The surface that this antibody Fv covered on MJ0746, an uncharacterized protein from Methanocaldococcus jannaschii, was mostly helical. Methionines lay among lysines and glutamates, beside a loop bearing leucine and isoleucine.

Target: MELDLINEHKIGVTKGTELEKEVQANFEGECKEVGLYLAMARQAQREGLPEVAEVLIRIAMEEAQHAAHFAEMNGLISENLKENIEMMLKGECMANKEKKAAATKAKELGIDPAHDFFDESSRDEARHAKMLKGILDRYFK

Starting design: VH: QVQLVQSGAEVKKPGASVKVSCKAFGYNIYISFMHWVRQAPGQGLEWVGWIVSIFDKERYAQKFQGRVTMTRDTSISTAYMELSRLRSDDTAVYYCARDKTSEFWTIDSWGQGTMVTVSS VL: DIQMTQSPSSVSASVGDRVTIACQASQYIDDKLNWYQQRPGKAPQLLIYKASTLESGVPSRFSGSGSGTDFTLTINSLQPEDFATYYCQQAYSELLTFGGGTKLEIK

Computed backbone of the complex, before any changes:
């Protein structure tokens, strides 16, 4: 049965309009703020303020939801979910290698905490790539 | 259907710059790698570089480092390649080309090409 | 940079012939090798990726093989439209490189 609907959600409604730059600025700002609020939550936890950390995490998640909506408004993902997953898989693969290279550089500089986290997050990116590949293999063959 | 439509032929003098455009139809230019490849008359294919907006990254072949800049304007679905300090051996057809989303470094769609002639 | 060497640089053949084109990488590239066809006056077109996978719409008379450093494009039963220049391209590195090309001419 084919559906004939109105008011369907659309990707890219602000692309090419006078609002495009403002939407883009909000997308980028809110993405940055997700990371900053989560960093503050880590700080709050170290200071023994877990209830403050919980508030900061909640704000970060709201900023992330705003960023997702702004990304859709400016068409920063396509309407083809498989294509979006394939491109993010490429991004995870590139990040895996780039973070390993950064880990090697950090070791050369004698910055052990940076080495440790770049190396750990490089392994996380490999796991994310496998998760995305799994989705493609199971649902998009 | 994916289609890449490039700007028209250019004639330039040595030392000048050229900016070639590539308008994309039928896919989202923001999420794809866009390559530029050139071909001098009677010669083979030579990769110039790529750009991808979603990751905010670009890479250029070493021989073009410092002379080439790749940009895009996603609002009009258009990619650009600018080559500066032109020499006679930069005379070539310049192609924009789309990277296949399902494979790394695999070009599955090409523009019609733009002839750039550098002569005194 | 990974250098790609094609041989021969040109070959003459007749309709119906079988033609083999070789491509050699200067280092190990696994199966990350693509083949393109360029007809006179036209942009190149993808034929084969990952050494042996045919792109959609490519006739089955085209086949690719190889891994590591040595790769082969084979065209079985040549057709008039197959007279073109063929390029290999390594897809192992983000810094793409092409072979010098092999021009296939009608005998």
């Amino acid at each position: 049965m084919e559906l004939d609907l109105i008011n369907e959600h659309k990707i890219g409604v602000t692309k090419g309009t006078e609002l495009e730059k403002e939407v883009q600025a909000n997308f980028e700002g809110e993405c940055k703020e997700v990371g900053l609020y989560l960093a503050m939550a880590r700080q709050a936890q170290r200071e023994g303020l877990p209830e403050v950390a919980e508030v900061l995490i909640r704000i970060a998640m709201e900023e992330a939801q705003h960023a997702a909506h702004f990304a859709e408004m400016n068409g920063l993902i396509s309407e083809n979910l498989k294509e979006n997953i394939e491109m993010m898989l490429k991004g995870e693969c590139m990040a895996n290698k780039e973070k390993k290279a950064a880990a090697t550089k950090a070791k050369e500089l004698g910055i052990d905490p940076a080495h440790d986290f770049f190396d750990e997050s490089s392994r996380d990116e490999a796991r994310h790539a496998k998760m995305l590949k799994g989705i493609l293999d199971r649902y998009f063959k | 259907q994916v289609q890449l439509v490039q700007s028209g032929a250019e004639v330039k003098k040595p030392g000048a710059s050229v900016k070639v455009s590539c308008k994309a139809f039928g896919y989202n230019i923001y999420i794809s790698f866009m390559h530029w490849v050139r071909q001098a008359p009677g010669q083979g294919l030579e990769w110039v570089g790529w750009i991808v907006s979603i990751f905010d990254k670009e890479r250029y072949a070493q021989k073009f480092q410092g002379r080439v800049t790749m940009t895009r304007d996603t609002s009009i679905s258009t990619a650009y390649m600018e080559l500066s300090r032109l020499r006679s051996d930069d005379t070539a057809v310049y192609y924009c080309a789309r990277d296949k989303t399902s494979e790394f470094w695999t070009i599955d769609s090409w523009g019609q090409g733009t002839m750039v002639t550098v002569s005194s | 940079d990974i250098q790609m060497t094609q041989s021969p640089s040109s070959v003459s053949a007749s309709v119906g012939d079988r033609v083999t084109i070789a491509c050699q990488a200067s280092q190990y590239i696994d199966d990350k090798l693509n083949w393109y066809q360029q007809r006179p006056g036209k942009a190149p077109q993808l034929l084969i990726y990952k050494a042996s996978t045919l792109e959609s719409g490519v006739p089955s008379r085209f086949s690719g093989s190889g891994s590591g450093t040595d790769f082969t494009l084979t065209i079985n039963s040549l057709q008039p439209e197959d007279f073109a220049t063929y390029y290999c391209q390594q897809a192992y590195s983000e810094l793409l490189t092409f072979g010098g090309g092999t021009k296939l001419e009608i005998k």

All structures and outcomes here were computed rather than measured, so every binding effect is a prediction. HC and LC mark the antibody's heavy and light chains, unmarked residues belong to the target, and numbering is sequential along each chain. Each mutant was built on and compared with the best design so far, called the reference.

## HC position 104

The first mutation was HC Phe104→Trp, in CDR-H3. The predicted outcome was essentially unchanged affinity. Tryptophan lay against Lys90, Cys93 and Met94 just as phenylalanine had, so the larger ring found no new partner. The starting design remained the reference.

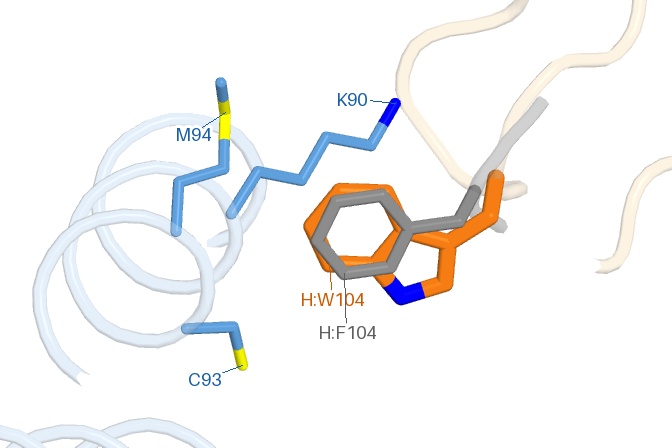
HC Phe104→Trp beside Lys90, Cys93 and Met94, with the old side chain gray, the new one orange and target residues blue. The close-ups each come from a single predicted structure, whose polar contacts are dashed; the text goes by what most predictions agree on, which may be fewer bonds.

## HC position 32

The modeled consequence of HC Ser32→Met, in CDR-H1, was preserved binding. Serine only grazed Met87, and the longer methionine merely brushed Glu83 and Met87. Serine stayed.

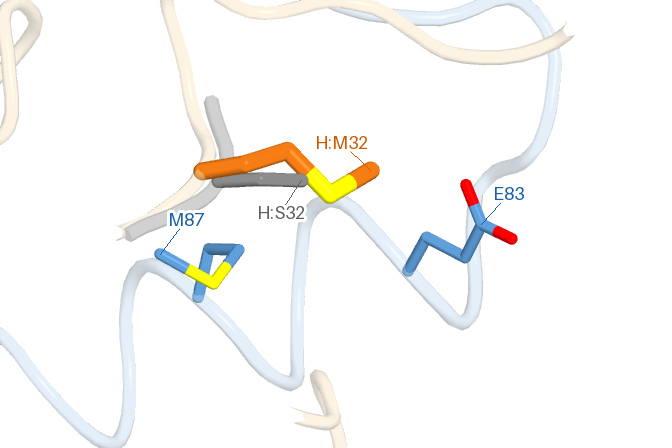
HC Ser32→Met near Glu83 and Met87.

## HC position 99

Binding was evaluated for HC Asp99→Glu, in CDR-H3, which was predicted to help. Both acids formed a salt bridge with Lys90, although the mutant lost a backbone hydrogen bond from HC Thr101 to that lysine. Glutamate's extra methylene may have placed the charge more comfortably. This mutant became the reference.

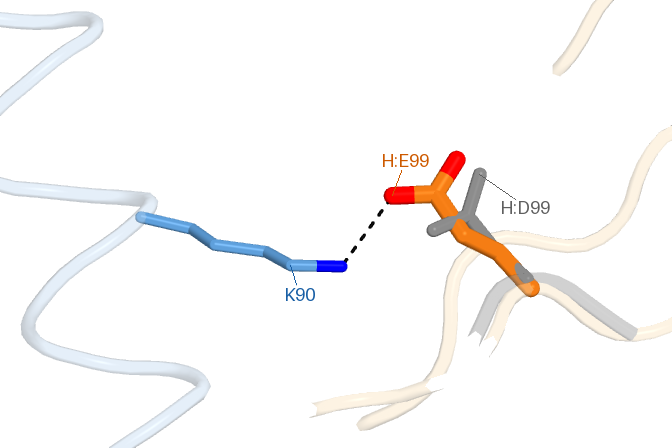
HC Asp99→Glu beside Lys90.

## Tryptophan at HC 31

With HC Ile31→Trp, in CDR-H1, computed binding came out weaker than for the reference. Isoleucine had rested on Met87, whereas tryptophan lay against Ile77 and Ser78 and hydrogen-bonded to the Leu76 backbone. Those loop contacts perhaps failed to repay the cost of fitting a bulky ring, and the mutation was dropped.

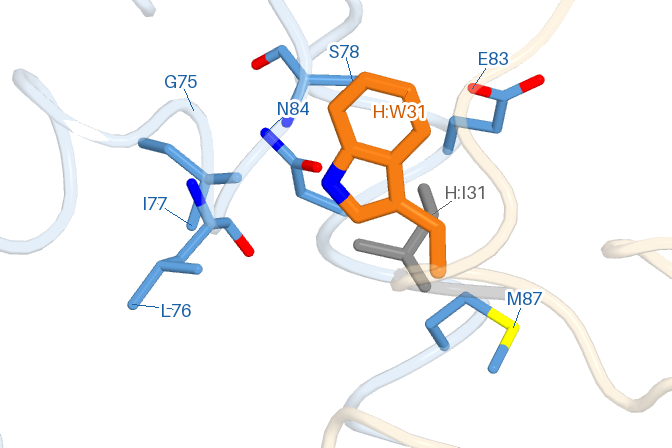
HC Ile31→Trp with Leu76, Ile77, Ser78 and Met87.

## Arginine at HC 31

Introducing HC Ile31→Arg left predicted binding intact. Arginine also gave up Met87 for the loop, running along Leu76, Ile77 and Ser78 and hydrogen-bonding to the Gly75 backbone. Its flexibility may have suited the loop better than tryptophan's rigid ring, but the reference did not change.

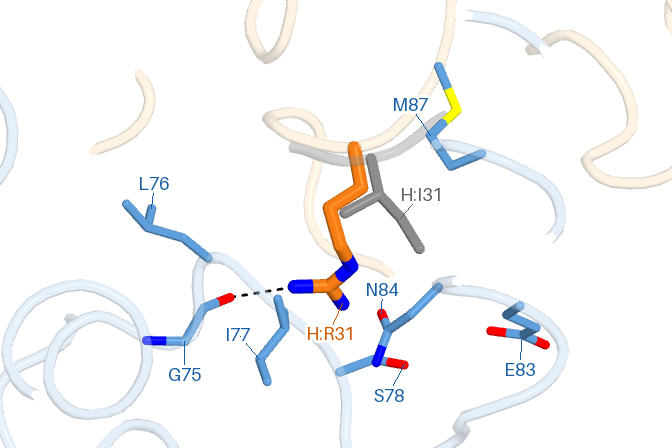
HC Ile31→Arg with the Gly75–Ser78 loop and Met87.

## HC position 55

Modeling estimated that HC Phe55→Met, in CDR-H2, diminished binding. Methionine kept the contacts with Met87 and Gly91 and added Lys90 and Met94, while HC Ile31 and HC Thr101 came off Met87. A flat ring may cover the helix better where glycine leaves it exposed. Phenylalanine was retained.

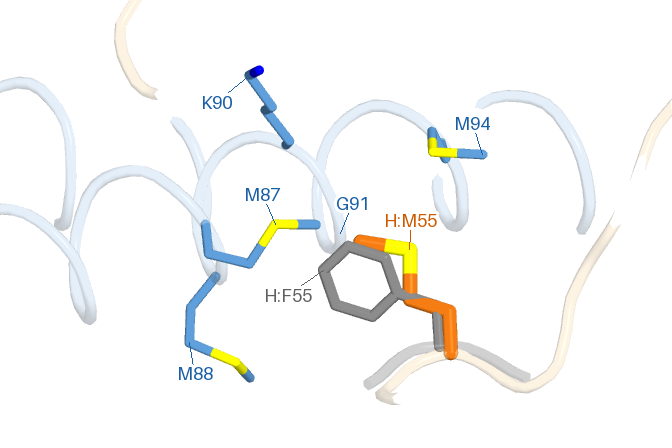
HC Phe55→Met with Met87, Lys90, Gly91 and Met94.

## Proline at HC 101

Next came HC Thr101→Pro, in CDR-H3. The predicted outcome was a loss of affinity. Threonine had hydrogen-bonded to Glu86 and leaned on Met87. Proline instead met Glu83 and made a backbone hydrogen bond to Lys90. Its ring may also have constrained the antibody loop unfavorably, and it was not kept.

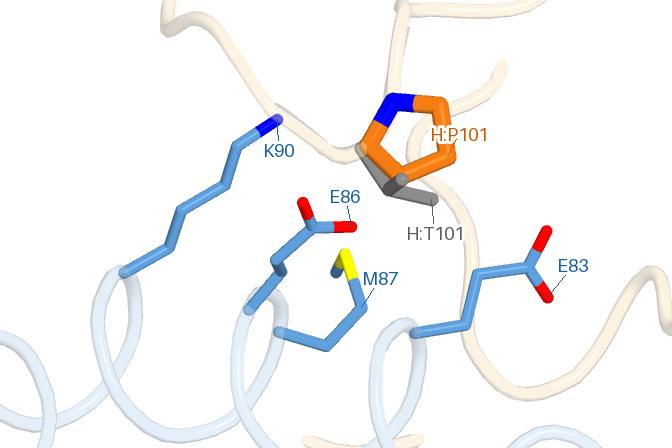
HC Thr101→Pro with Glu83, Glu86, Met87 and Lys90.

## Glutamate at HC 101

The computed consequence of HC Thr101→Glu was weakened binding. Glutamate still touched Met87, but it lost the hydrogen bond to Glu86 and brought a negative charge close to Glu83. Repulsion probably contributed, and threonine stayed.

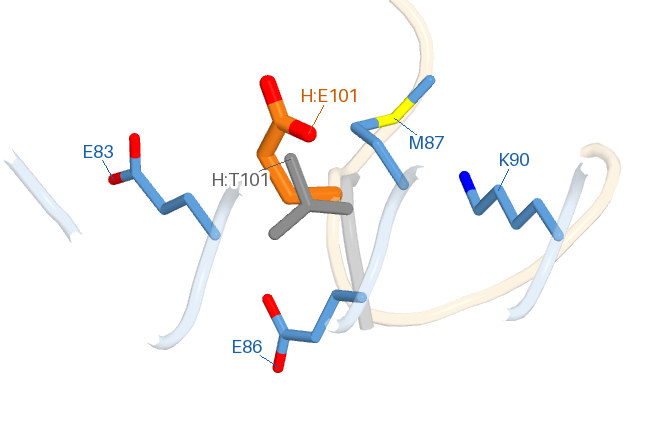
HC Thr101→Glu with Glu83, Glu86, Met87 and Lys90.

## Glutamine at HC 104

Binding was modeled for HC Phe104→Gln, which hurt it. Glutamine lay along Lys90 and hydrogen-bonded to its backbone, but abandoned Cys93 and Met94. A polar amide was probably a poor match for this sulfur-rich, nonpolar patch, and the mutant was set aside.

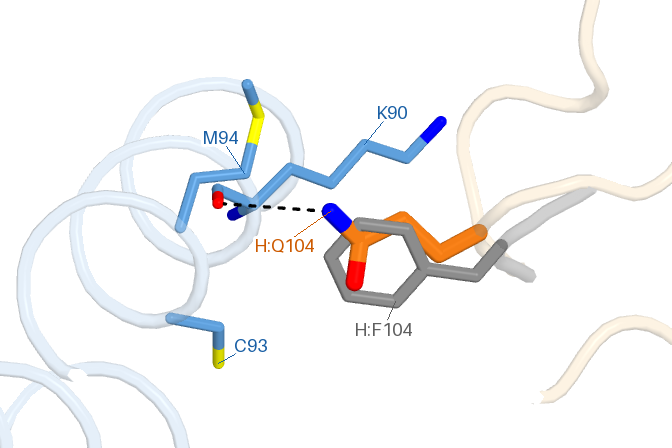
HC Phe104→Gln beside Lys90, Cys93 and Met94.

## HC 54, HC 99 and LC 32

With HC Ile54→Lys, HC Glu99→Asp and LC Lys32→Leu together, predicted binding came out weaker, so the reference stood. In CDR-H2, isoleucine had only skimmed Leu76 and Met88, while lysine hydrogen-bonded to the Leu76 backbone and pressed against Met88. HC Asp99 kept the Lys90 salt bridge, and LC 32, in CDR-L1, had no lasting target contact in either form. Elsewhere, HC Phe104 lost Met94. Undoing the earlier glutamate mutation plausibly contributed, but the three effects could not be separated.

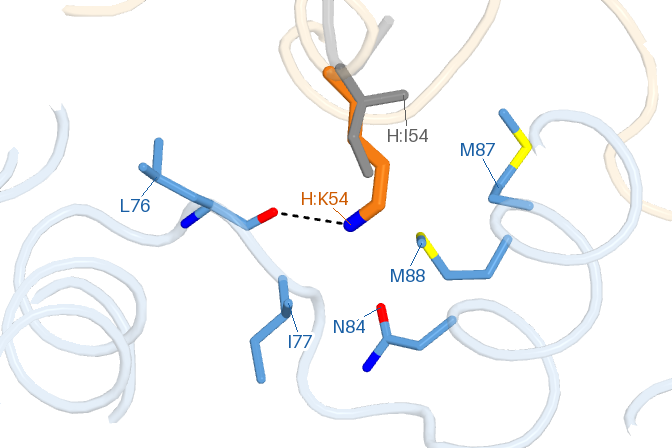
HC Ile54→Lys with Leu76, Ile77, Met87 and Met88.

## Methionine at HC 104

Introducing HC Phe104→Met left modeled binding about where it was. Methionine lost Cys93 but held Lys90 and Met94. Set beside the glutamine result, this suggested that hydrophobic character mattered more here than an aromatic ring. The reference kept phenylalanine.

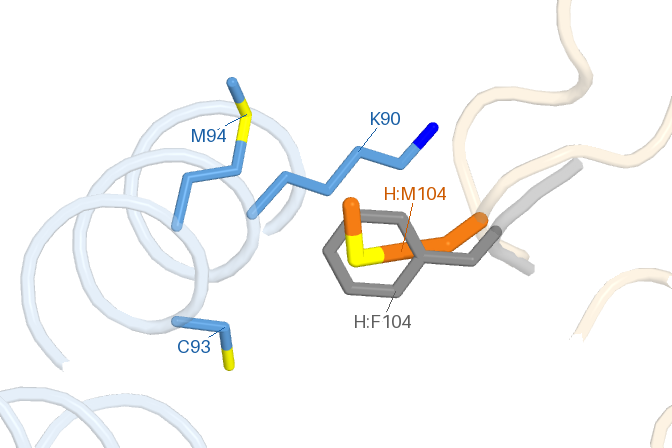
HC Phe104→Met beside Lys90, Cys93 and Met94.

## HC 52, 101 and 107

Modeling estimated that HC Val52→Ile, HC Thr101→Val and HC Ile107→Phe together diminished binding. HC Ile52, in CDR-H2, firmed up a glancing contact with Met87. HC Val101 traded Glu86 and Met87 for Glu83 and a backbone hydrogen bond to Lys90, while HC 107, in CDR-H3, never steadily engaged the target. Elsewhere, HC Arg59 lost its salt bridge with Glu98 and HC Phe33 came off Lys90. These losses may have mattered, though no single mutation could be blamed. None was carried forward.

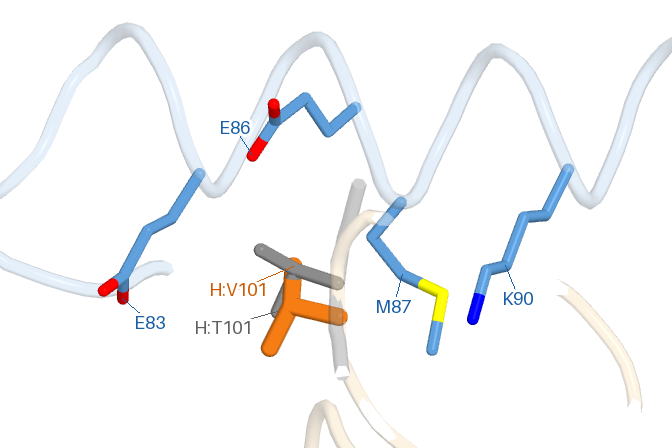
HC Thr101→Val in the triple mutant, with Glu83, Glu86, Met87 and Lys90.

## Valine at HC 101

HC Thr101→Val was then tried alone. The predicted outcome was no real change in affinity. Valine lost the Glu86 hydrogen bond but nestled against Glu83, Glu86 and Met87, with its backbone hydrogen-bonded to Lys90. Threonine's hydroxyl therefore seemed dispensable, and valine alone did not account for the triple mutant's decline. The reference was unchanged.

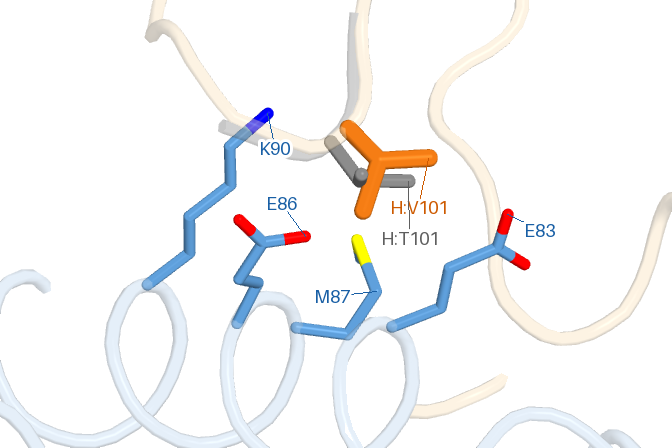
HC Thr101→Val alone, with Glu83, Glu86, Met87 and Lys90.

## HC 31, HC 104 and LC 92

The predicted consequence of combining HC Ile31→Arg, HC Phe104→Trp and LC Tyr92→Asp was strengthened binding. Arginine again left Met87 for the Gly75–Ser78 loop. Tryptophan kept Lys90 and Cys93 and exchanged Met94 for Leu89, while neighboring HC Trp105 settled onto Lys90. Neither residue at LC 92, in CDR-L3, made a persistent target contact. Both HC mutations had been neutral alone and the LC mutation was never isolated, so the source of the gain remained unclear. All three entered the new reference.

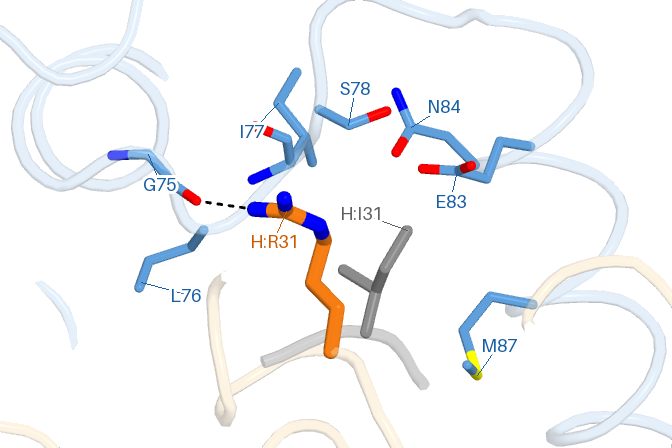
HC Ile31→Arg in the triple mutant, with the Gly75–Ser78 loop and Met87.

## Revisiting HC 104

Binding was computed for HC Trp104→Met, which neither helped nor hurt. Methionine retained Lys90 but lost Leu89 and Cys93. New backbone hydrogen bonds from HC Lys100 and HC Thr101 to Lys90 may have compensated. Tryptophan stayed.

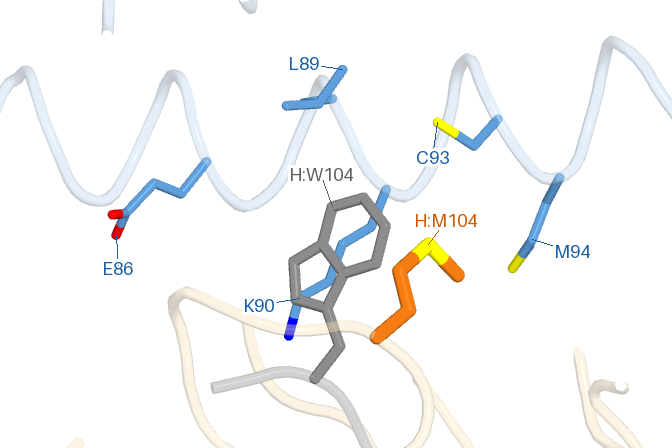
HC Trp104→Met with Leu89, Lys90, Cys93 and Met94.

## Phenylalanine at HC 54

With HC Ile54→Phe, predicted binding came out stronger than for the reference. Isoleucine had rested on Met87 alone, whereas phenylalanine spanned Ile77, Met87 and Met88, apparently filling a hydrophobic patch between loop and helix. HC Phe55 and HC Trp105 also reached Met94, and HC Ser102 gained a hydrogen bond to Glu86. This mutant became the reference.

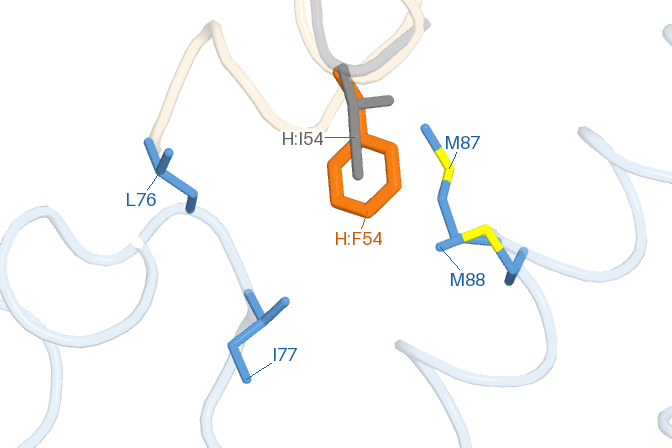
HC Ile54→Phe with Leu76, Ile77, Met87 and Met88.

## HC position 33

Introducing HC Phe33→Asp, in CDR-H1, sharply lowered predicted binding. The ring had covered Met87, Lys90 and Met94, while aspartate offered only a salt bridge to Lys90. HC Phe54 also lost Ile77, and HC Phe55 lost Met87. Another charge pair apparently could not replace this central nonpolar packing, and the mutation was discarded.

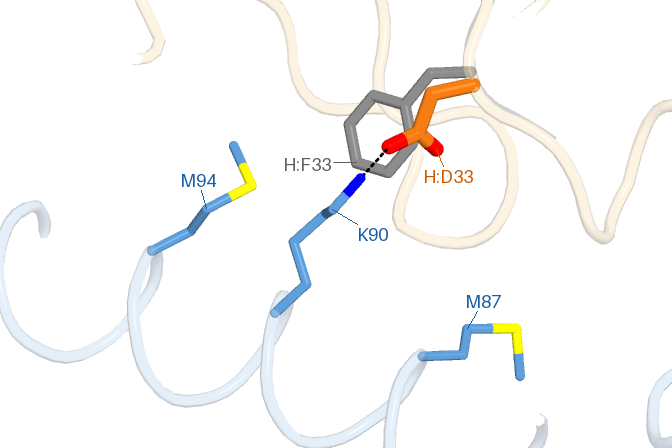
HC Phe33→Asp beside Met87, Lys90 and Met94.

## What this target wants

The best design was the HC Ile54→Phe mutant, which also carried HC Ile31→Arg, HC Asp99→Glu, HC Phe104→Trp and LC Tyr92→Asp. It was predicted to bind far better than the starting design.

Final design: VH: QVQLVQSGAEVKKPGASVKVSCKAFGYNIYRSFMHWVRQAPGQGLEWVGWIVSFFDKERYAQKFQGRVTMTRDTSISTAYMELSRLRSDDTAVYYCAREKTSEWWTIDSWGQGTMVTVSS VL: DIQMTQSPSSVSASVGDRVTIACQASQYIDDKLNWYQQRPGKAPQLLIYKASTLESGVPSRFSGSGSGTDFTLTINSLQPEDFATYYCQQADSELLTFGGGTKLEIK

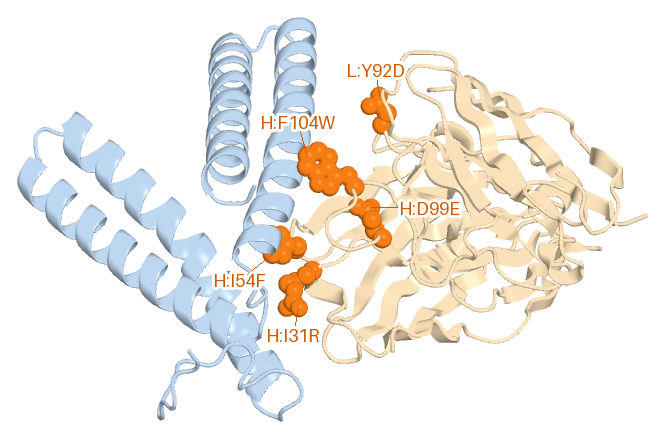
The final complex, with the target pale blue, the antibody pale orange and side chains that differ from the start as orange spheres.

The predictions favored an aromatic cover over Met87, Met88, Gly91 and Met94, supplied by phenylalanines at HC 33, 54 and 55. They preferred glutamate to aspartate at HC 99 as the partner for Lys90, while HC Lys57 and HC Arg59 paired with Glu98. HC 104 needed a hydrophobic side chain, with phenylalanine, tryptophan and methionine faring alike. Small, uncharged threonine or valine suited HC 101, and HC 31 accepted isoleucine or a loop-following arginine.

The models argued against aspartate at HC 33 above all, and also against glutamine at HC 104, methionine at HC 55, tryptophan at HC 31, and proline or glutamate at HC 101. On this surface, a new hydrogen bond or salt bridge was not expected to pay for uncovering the methionines.